The target was a diguanylate cyclase from Paraglaciecola agarilytica, possibly a single domain of it: MIDIDYFKQFNDEYGHLVADDQLKLTASTLKESLHRPTDITARYGGEEFICVLPDTGAEGAKQVAERILRHIRALEIPHKLSPHKYLTVSVGTASIEAKQNYNTDLTALADRNLYKAKNTGRNKAI

The starting design was a 66-residue minibinder: SNIWIDIPGMSFKEKRRTVREMAESLGVPVSEFGLDKLAKETPENKEKLKQSIVKLMLIWARQVSQ

The site on the target included a strand from Ile40 to Arg43, its flanking loops, and neighbouring strand residues Phe49, Ile50 and Val52. Helical residues such as Ala27, Lys31 and Leu106, and loop residues such as Pro54, Asp55 and Tyr102, lay around them.

All structures and binding effects described here were computed, and none was measured. Each round edited the binder and compared it with the reference, the best design so far. The first reference was the starting design, which could not be placed on the target with confidence.

## Round 1: Position 51

Gln51→Asn came out level with the reference in the prediction. It shortened an amide side chain in the binder's second helix, but neither version had a reliable pose from which to read contacts. The starting design stayed.

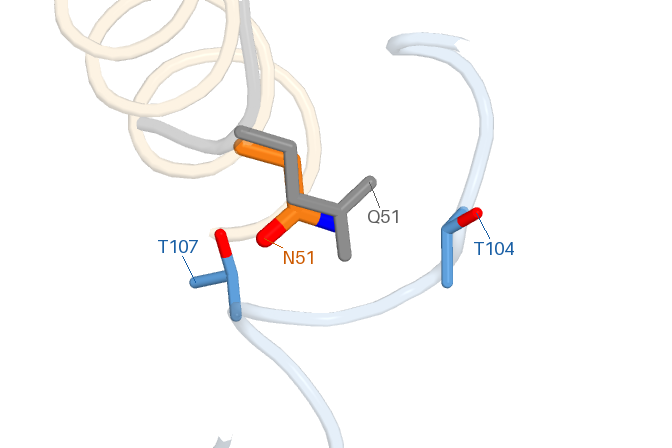
Gln51→Asn near target Thr104 and Thr107, with the old side chain gray, the new one orange and target residues blue. Each close-up shows one of several predicted models, with close polar atoms joined by dashes; the text counts only contacts that most of the models share.

## Round 2: Positions 57, 64 and 65

Met57→Thr + Val64→Ala + Ser65→Asn fell behind in the prediction and was dropped. All three sat in the second helix, and the first two removed hydrophobic bulk. With the placement still uncertain, no contact could explain the result.

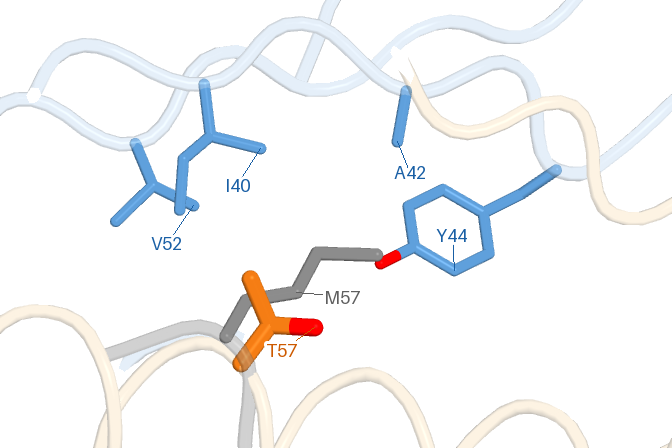
Met57→Thr with target Ile40, Ala42, Tyr44 and Val52.

## Round 3: Position 5

Ile5→Tyr came out far ahead in the prediction and became the reference. The binder now had a confident pose. Tyr5, in its first strand, lay against target Ile40 and made backbone-to-backbone hydrogen bonds with target Thr41 and Arg43, the pattern of two strands pairing. Such bonds do not require tyrosine, so the contacts left unclear why this side chain settled the pose.

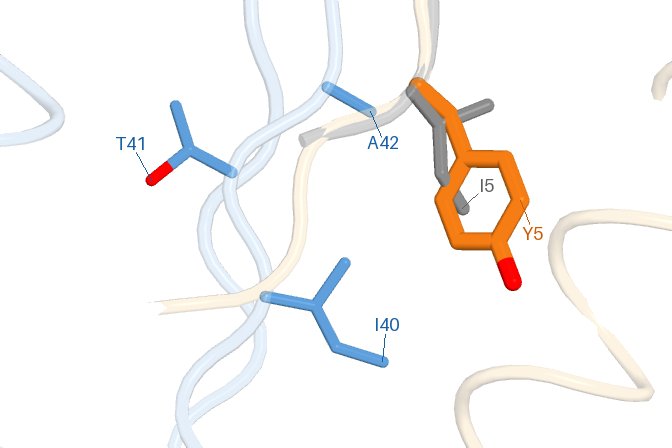
Ile5→Tyr with target Ile40, Thr41 and Ala42.

## Round 4: Position 4

Trp4→Tyr finished far behind in the prediction and was discarded. From the binder's strand, Trp4 had touched target Ala27, Lys31, Thr41, Ala42, Arg43 and Phe49. Tyrosine lost Ala42 and Phe49, suggesting that a single ring could not span this patch. Binder Tyr5 picked up target Ala42, while binder Asn2 lost its hydrogen bond to target Thr41.

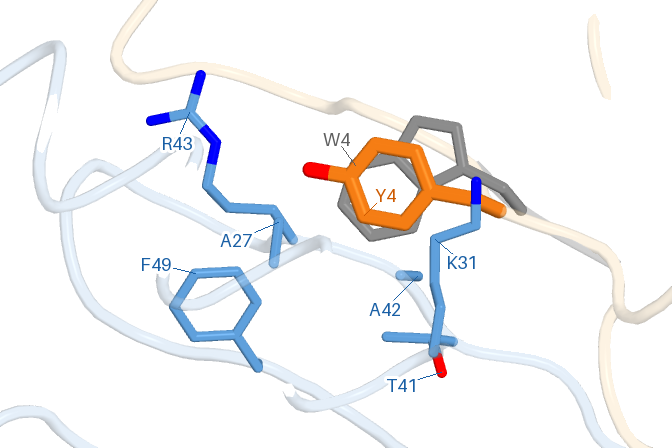
Trp4→Tyr with target Ala27, Lys31, Thr41, Ala42, Arg43 and Phe49.

## Round 5: Position 62

With Arg62→Ile, the design moved ahead in the prediction, and the edit was kept. Arg62, in the second helix, had only grazed target Lys99, whereas isoleucine packed against target Tyr102. A hydrophobic side chain on an aromatic ring was probably more useful than a positive charge near a lysine.

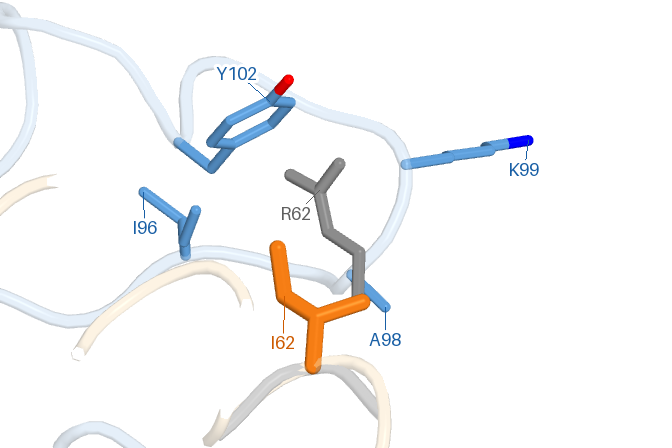
Arg62→Ile with target Ile96, Ala98, Lys99 and Tyr102.

## Round 6: Positions 2, 59 and 65

Asn2→Phe + Ile59→Pro + Ser65→Lys came out far behind in the prediction and was rejected. The confident pose disappeared. Binder Asn2 had hydrogen-bonded to target Thr41 and the Lys31 backbone. In the second helix, Ile59 had rested on target Tyr102, and Ser65 had bonded to the target's Asp55 backbone. Proline may have disrupted that helix, though no edit was isolated.

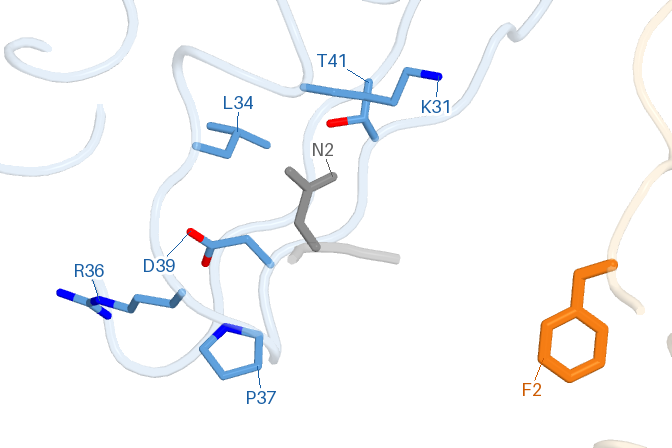
Asn2→Phe, with the variant laid onto the earlier pose, near target Lys31, Leu34, Asp39 and Thr41.

## Round 7: Position 4

Trp4→Tyr, now made alongside Ile62, again landed far behind in the prediction. This time tyrosine kept target Ala42 but lost Arg43 and Phe49. The loss common to both attempts was target Phe49, which pointed to the reach of tryptophan's fused rings. Trp4 stayed.

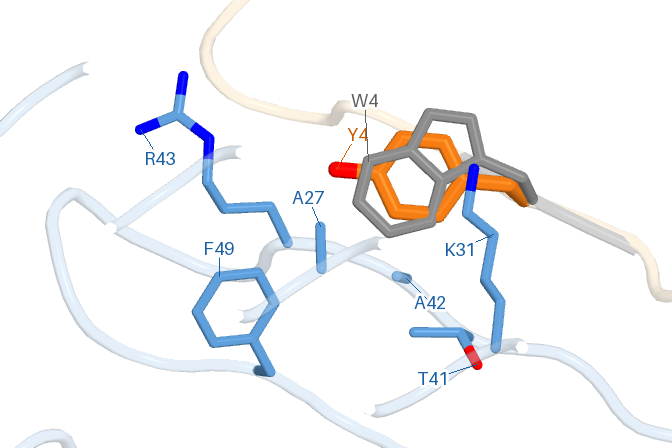
Trp4→Tyr with target Ala27, Lys31, Thr41, Ala42, Arg43 and Phe49.

## Round 8: Positions 5, 8 and 60

Tyr5→Ile + Pro8→Ala + Trp60→Tyr came out ahead in the prediction, and all three were carried forward. Ile5 gave up target Ala42 but kept Ile40 and the strand pairing, so tyrosine was dispensable in this setting.

Ala8, in the loop after the strand, retained proline's packing on target Arg43 and Gly45 and added a backbone hydrogen bond with Arg43; unlike proline, alanine has a backbone NH to donate. In the second helix, Tyr60 stayed on target Ile40 and gained a hydrogen bond to the Thr38 backbone.

Binder Ile7 also gained target Ala42 and Tyr44, and binder Glu47 bonded to Tyr44, while binder Val64 left target Thr38. The credit could not be divided among the edits.

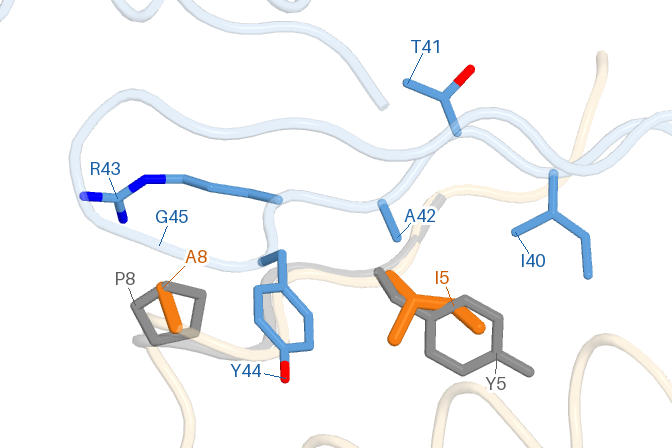
Tyr5→Ile + Pro8→Ala with the target stretch from Ile40 to Gly45.

## Round 9: Positions 8, 47 and 60

The prediction put Ala8→Val + Glu47→Tyr + Tyr60→Val far behind, and the reference stood. Val8 lost the backbone bond with target Arg43, and Val60 the bond to target Thr38. Tyr47, in the second helix, exchanged a hydrogen bond with target Tyr44 for contacts at Thr107 and Ala108. Binder Asp6 also lost its salt bridge to target Arg43. The new contacts apparently did not offset these combined losses.

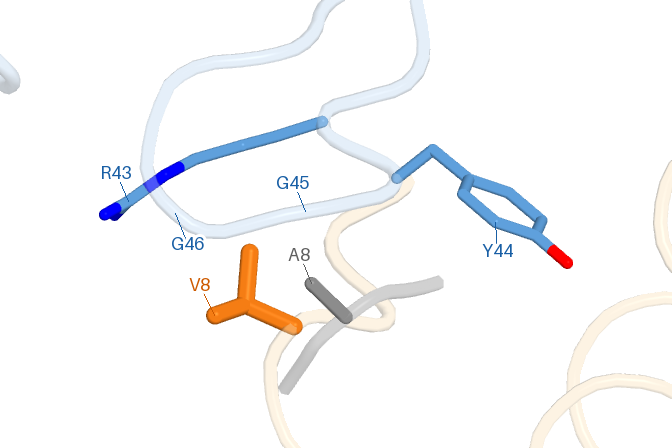
Ala8→Val with target Arg43, Tyr44, Gly45 and Gly46.

## Round 10: Position 1

Ser1→Trp came out far behind in the prediction and was not kept. At the binder's N-terminus, serine had only brushed target Pro37, and tryptophan made similarly faint contact with Arg36 and Pro37. These contacts did not explain so large a drop.

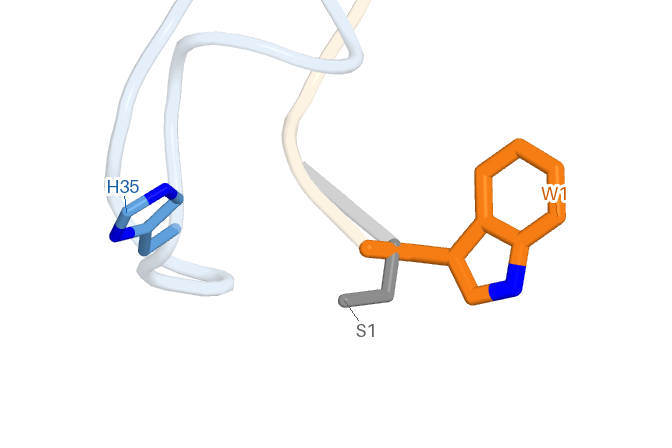
Ser1→Trp near target His35.

## Round 11: Position 1

Ser1→Val also trailed in the prediction, though by less, and Ser1 remained. Valine likewise just grazed target Arg36 and Pro37. Perhaps this position offered a hydrophobic side chain nowhere to bury itself, but the contacts gave no firm answer.

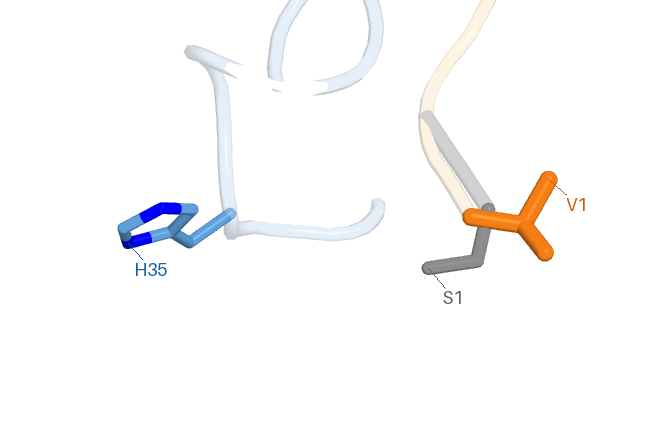
Ser1→Val near target His35.

## Round 12: Positions 1, 4 and 6

Ser1→Asn + Trp4→Asp + Asp6→Asn ended far behind in the prediction and was set aside. The pose shifted. Asn1 still hardly met the target, and Asp4 replaced tryptophan's broad packing with a contact at target Lys31 and a hydrogen bond to Thr41. Neutral Asn6, in the strand, touched target Arg43 without a salt bridge. Losing Trp4 was a plausible cause, given the earlier rounds, but it was not tested alone here.

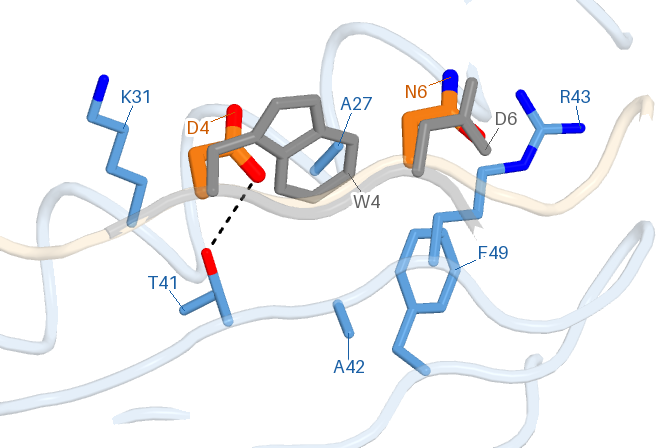
Trp4→Asp + Asp6→Asn with target Ala27, Lys31, Thr41, Ala42, Arg43 and Phe49.

## Round 13: Position 6

Asp6→Tyr left the design far behind in the prediction, so aspartate stayed. Tyrosine packed on target Arg43 but could not form the salt bridge. Binder Glu47 and Lys50 lost their hydrogen bonds to target Tyr44, and Glu47 came near the like charge of target Asp111. Binder Ile5 replaced Ile7 on target Ala42. The cost may have reflected this wider rearrangement as well as the missing charge.

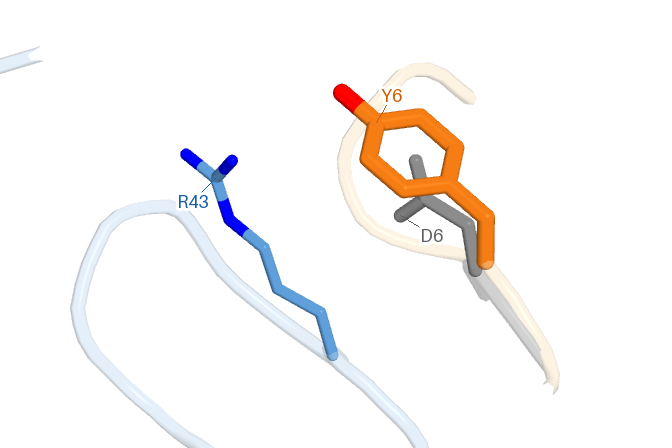
Asp6→Tyr with target Arg43.

## Round 14: Positions 4, 58 and 61

Trp4→Phe + Leu58→Val + Ala61→Ile came out far behind in the prediction and was dropped. Phe4 missed target Arg43 and, once again, Phe49. In the second helix, Leu58 had packed on target Val52 and Leu106, but the shorter valine hardly reached Val52. Ile61 added target Ile40 and Val52 to alanine's Pro54 contact, while binder Ser65 lost its packing on target Asp55. Either reduction in size could have contributed, as could crowding by Ile61.

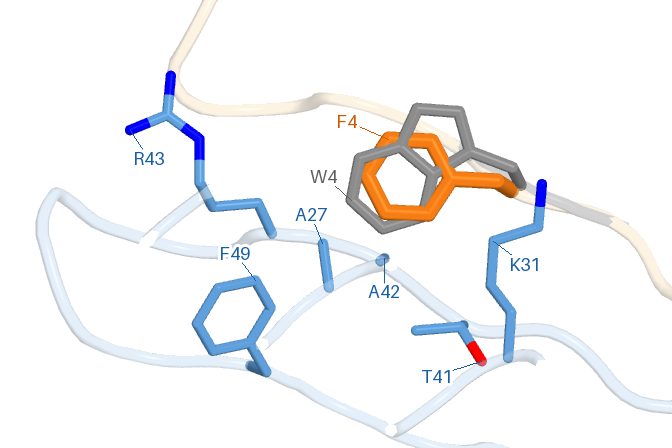
Trp4→Phe with target Ala27, Lys31, Thr41, Ala42, Arg43 and Phe49.

## Round 15: Position 32

Glu32→Asp drew level in the prediction, leaving the reference unchanged. Glu32, in a binder loop, had hydrogen-bonded to target Tyr102, which the shorter aspartate scarcely touched. That bond therefore seemed to contribute little.

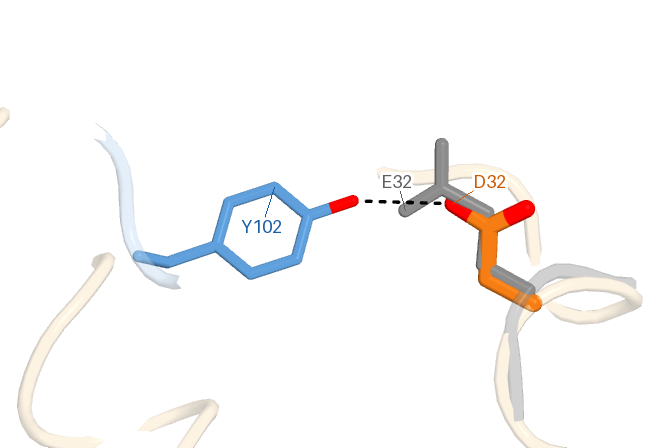
Glu32→Asp with target Tyr102.

## Round 16: Position 8

Ala8→Glu came out neither ahead nor behind in the prediction and was not adopted. Glutamate preserved the backbone bond with target Arg43 and the packing on Arg43 and Gly45. Binder Asp6 lost its salt bridge with no evident penalty, so that bridge alone was unlikely to explain round 13, unless the new negative charge nearby compensated.

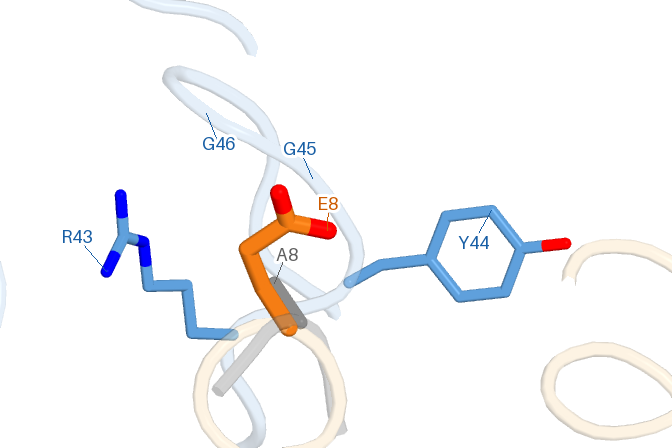
Ala8→Glu with target Arg43, Tyr44, Gly45 and Gly46.

## What the predictions favored

The best design came from round 8 and finished far ahead of the start in the prediction, with a confidently modelled interface. It carried Pro8→Ala + Trp60→Tyr + Arg62→Ile, position 5 having returned to isoleucine.

Its sequence was: SNIWIDIAGMSFKEKRRTVREMAESLGVPVSEFGLDKLAKETPENKEKLKQSIVKLMLIYAIQVSQ

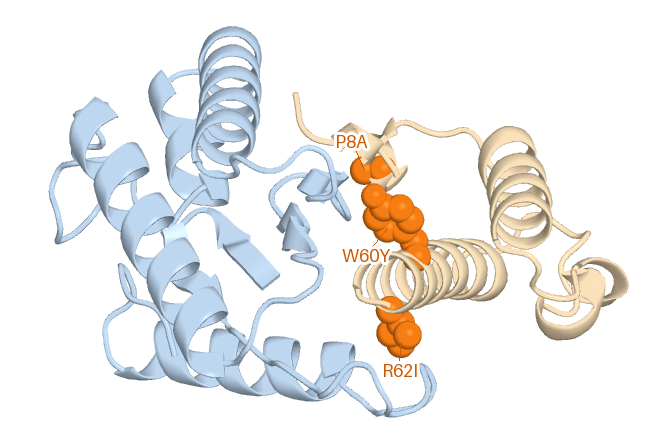
The final complex, with the target pale blue, the binder pale orange and side chains that differ from the start as orange spheres.

The predictions favored a binder whose residues 3 to 8 paired through their backbone with target Asp39, Thr41 and Arg43. The clearest side-chain preference was tryptophan at binder position 4, the only residue tried there that reached target Phe49. Position 5 accepted isoleucine or tyrosine against target Ile40, depending on the surrounding sequence. Aspartate was preferred at position 6, beside target Arg43, and alanine or glutamate at position 8 maintained the backbone bond.

The binder's second helix supplied a largely hydrophobic face, with Val54, Met57, Leu58 and Ala61 covering target Ile40, Ile50, Val52, Pro54 and Leu106. Isoleucine at 62 was favored over arginine beside target Tyr102. Hydrogen bonds from binder Glu47 and Lys50 to target Tyr44, and from binder Tyr60 to target Thr38, accompanied the best design but were never tested singly.

The predictions argued against smaller side chains at binder position 4, hydrophobic ones at position 1 and tyrosine at position 6. Proline within the second helix and a shorter residue at 58 also looked worth avoiding, though both were tried only alongside other edits.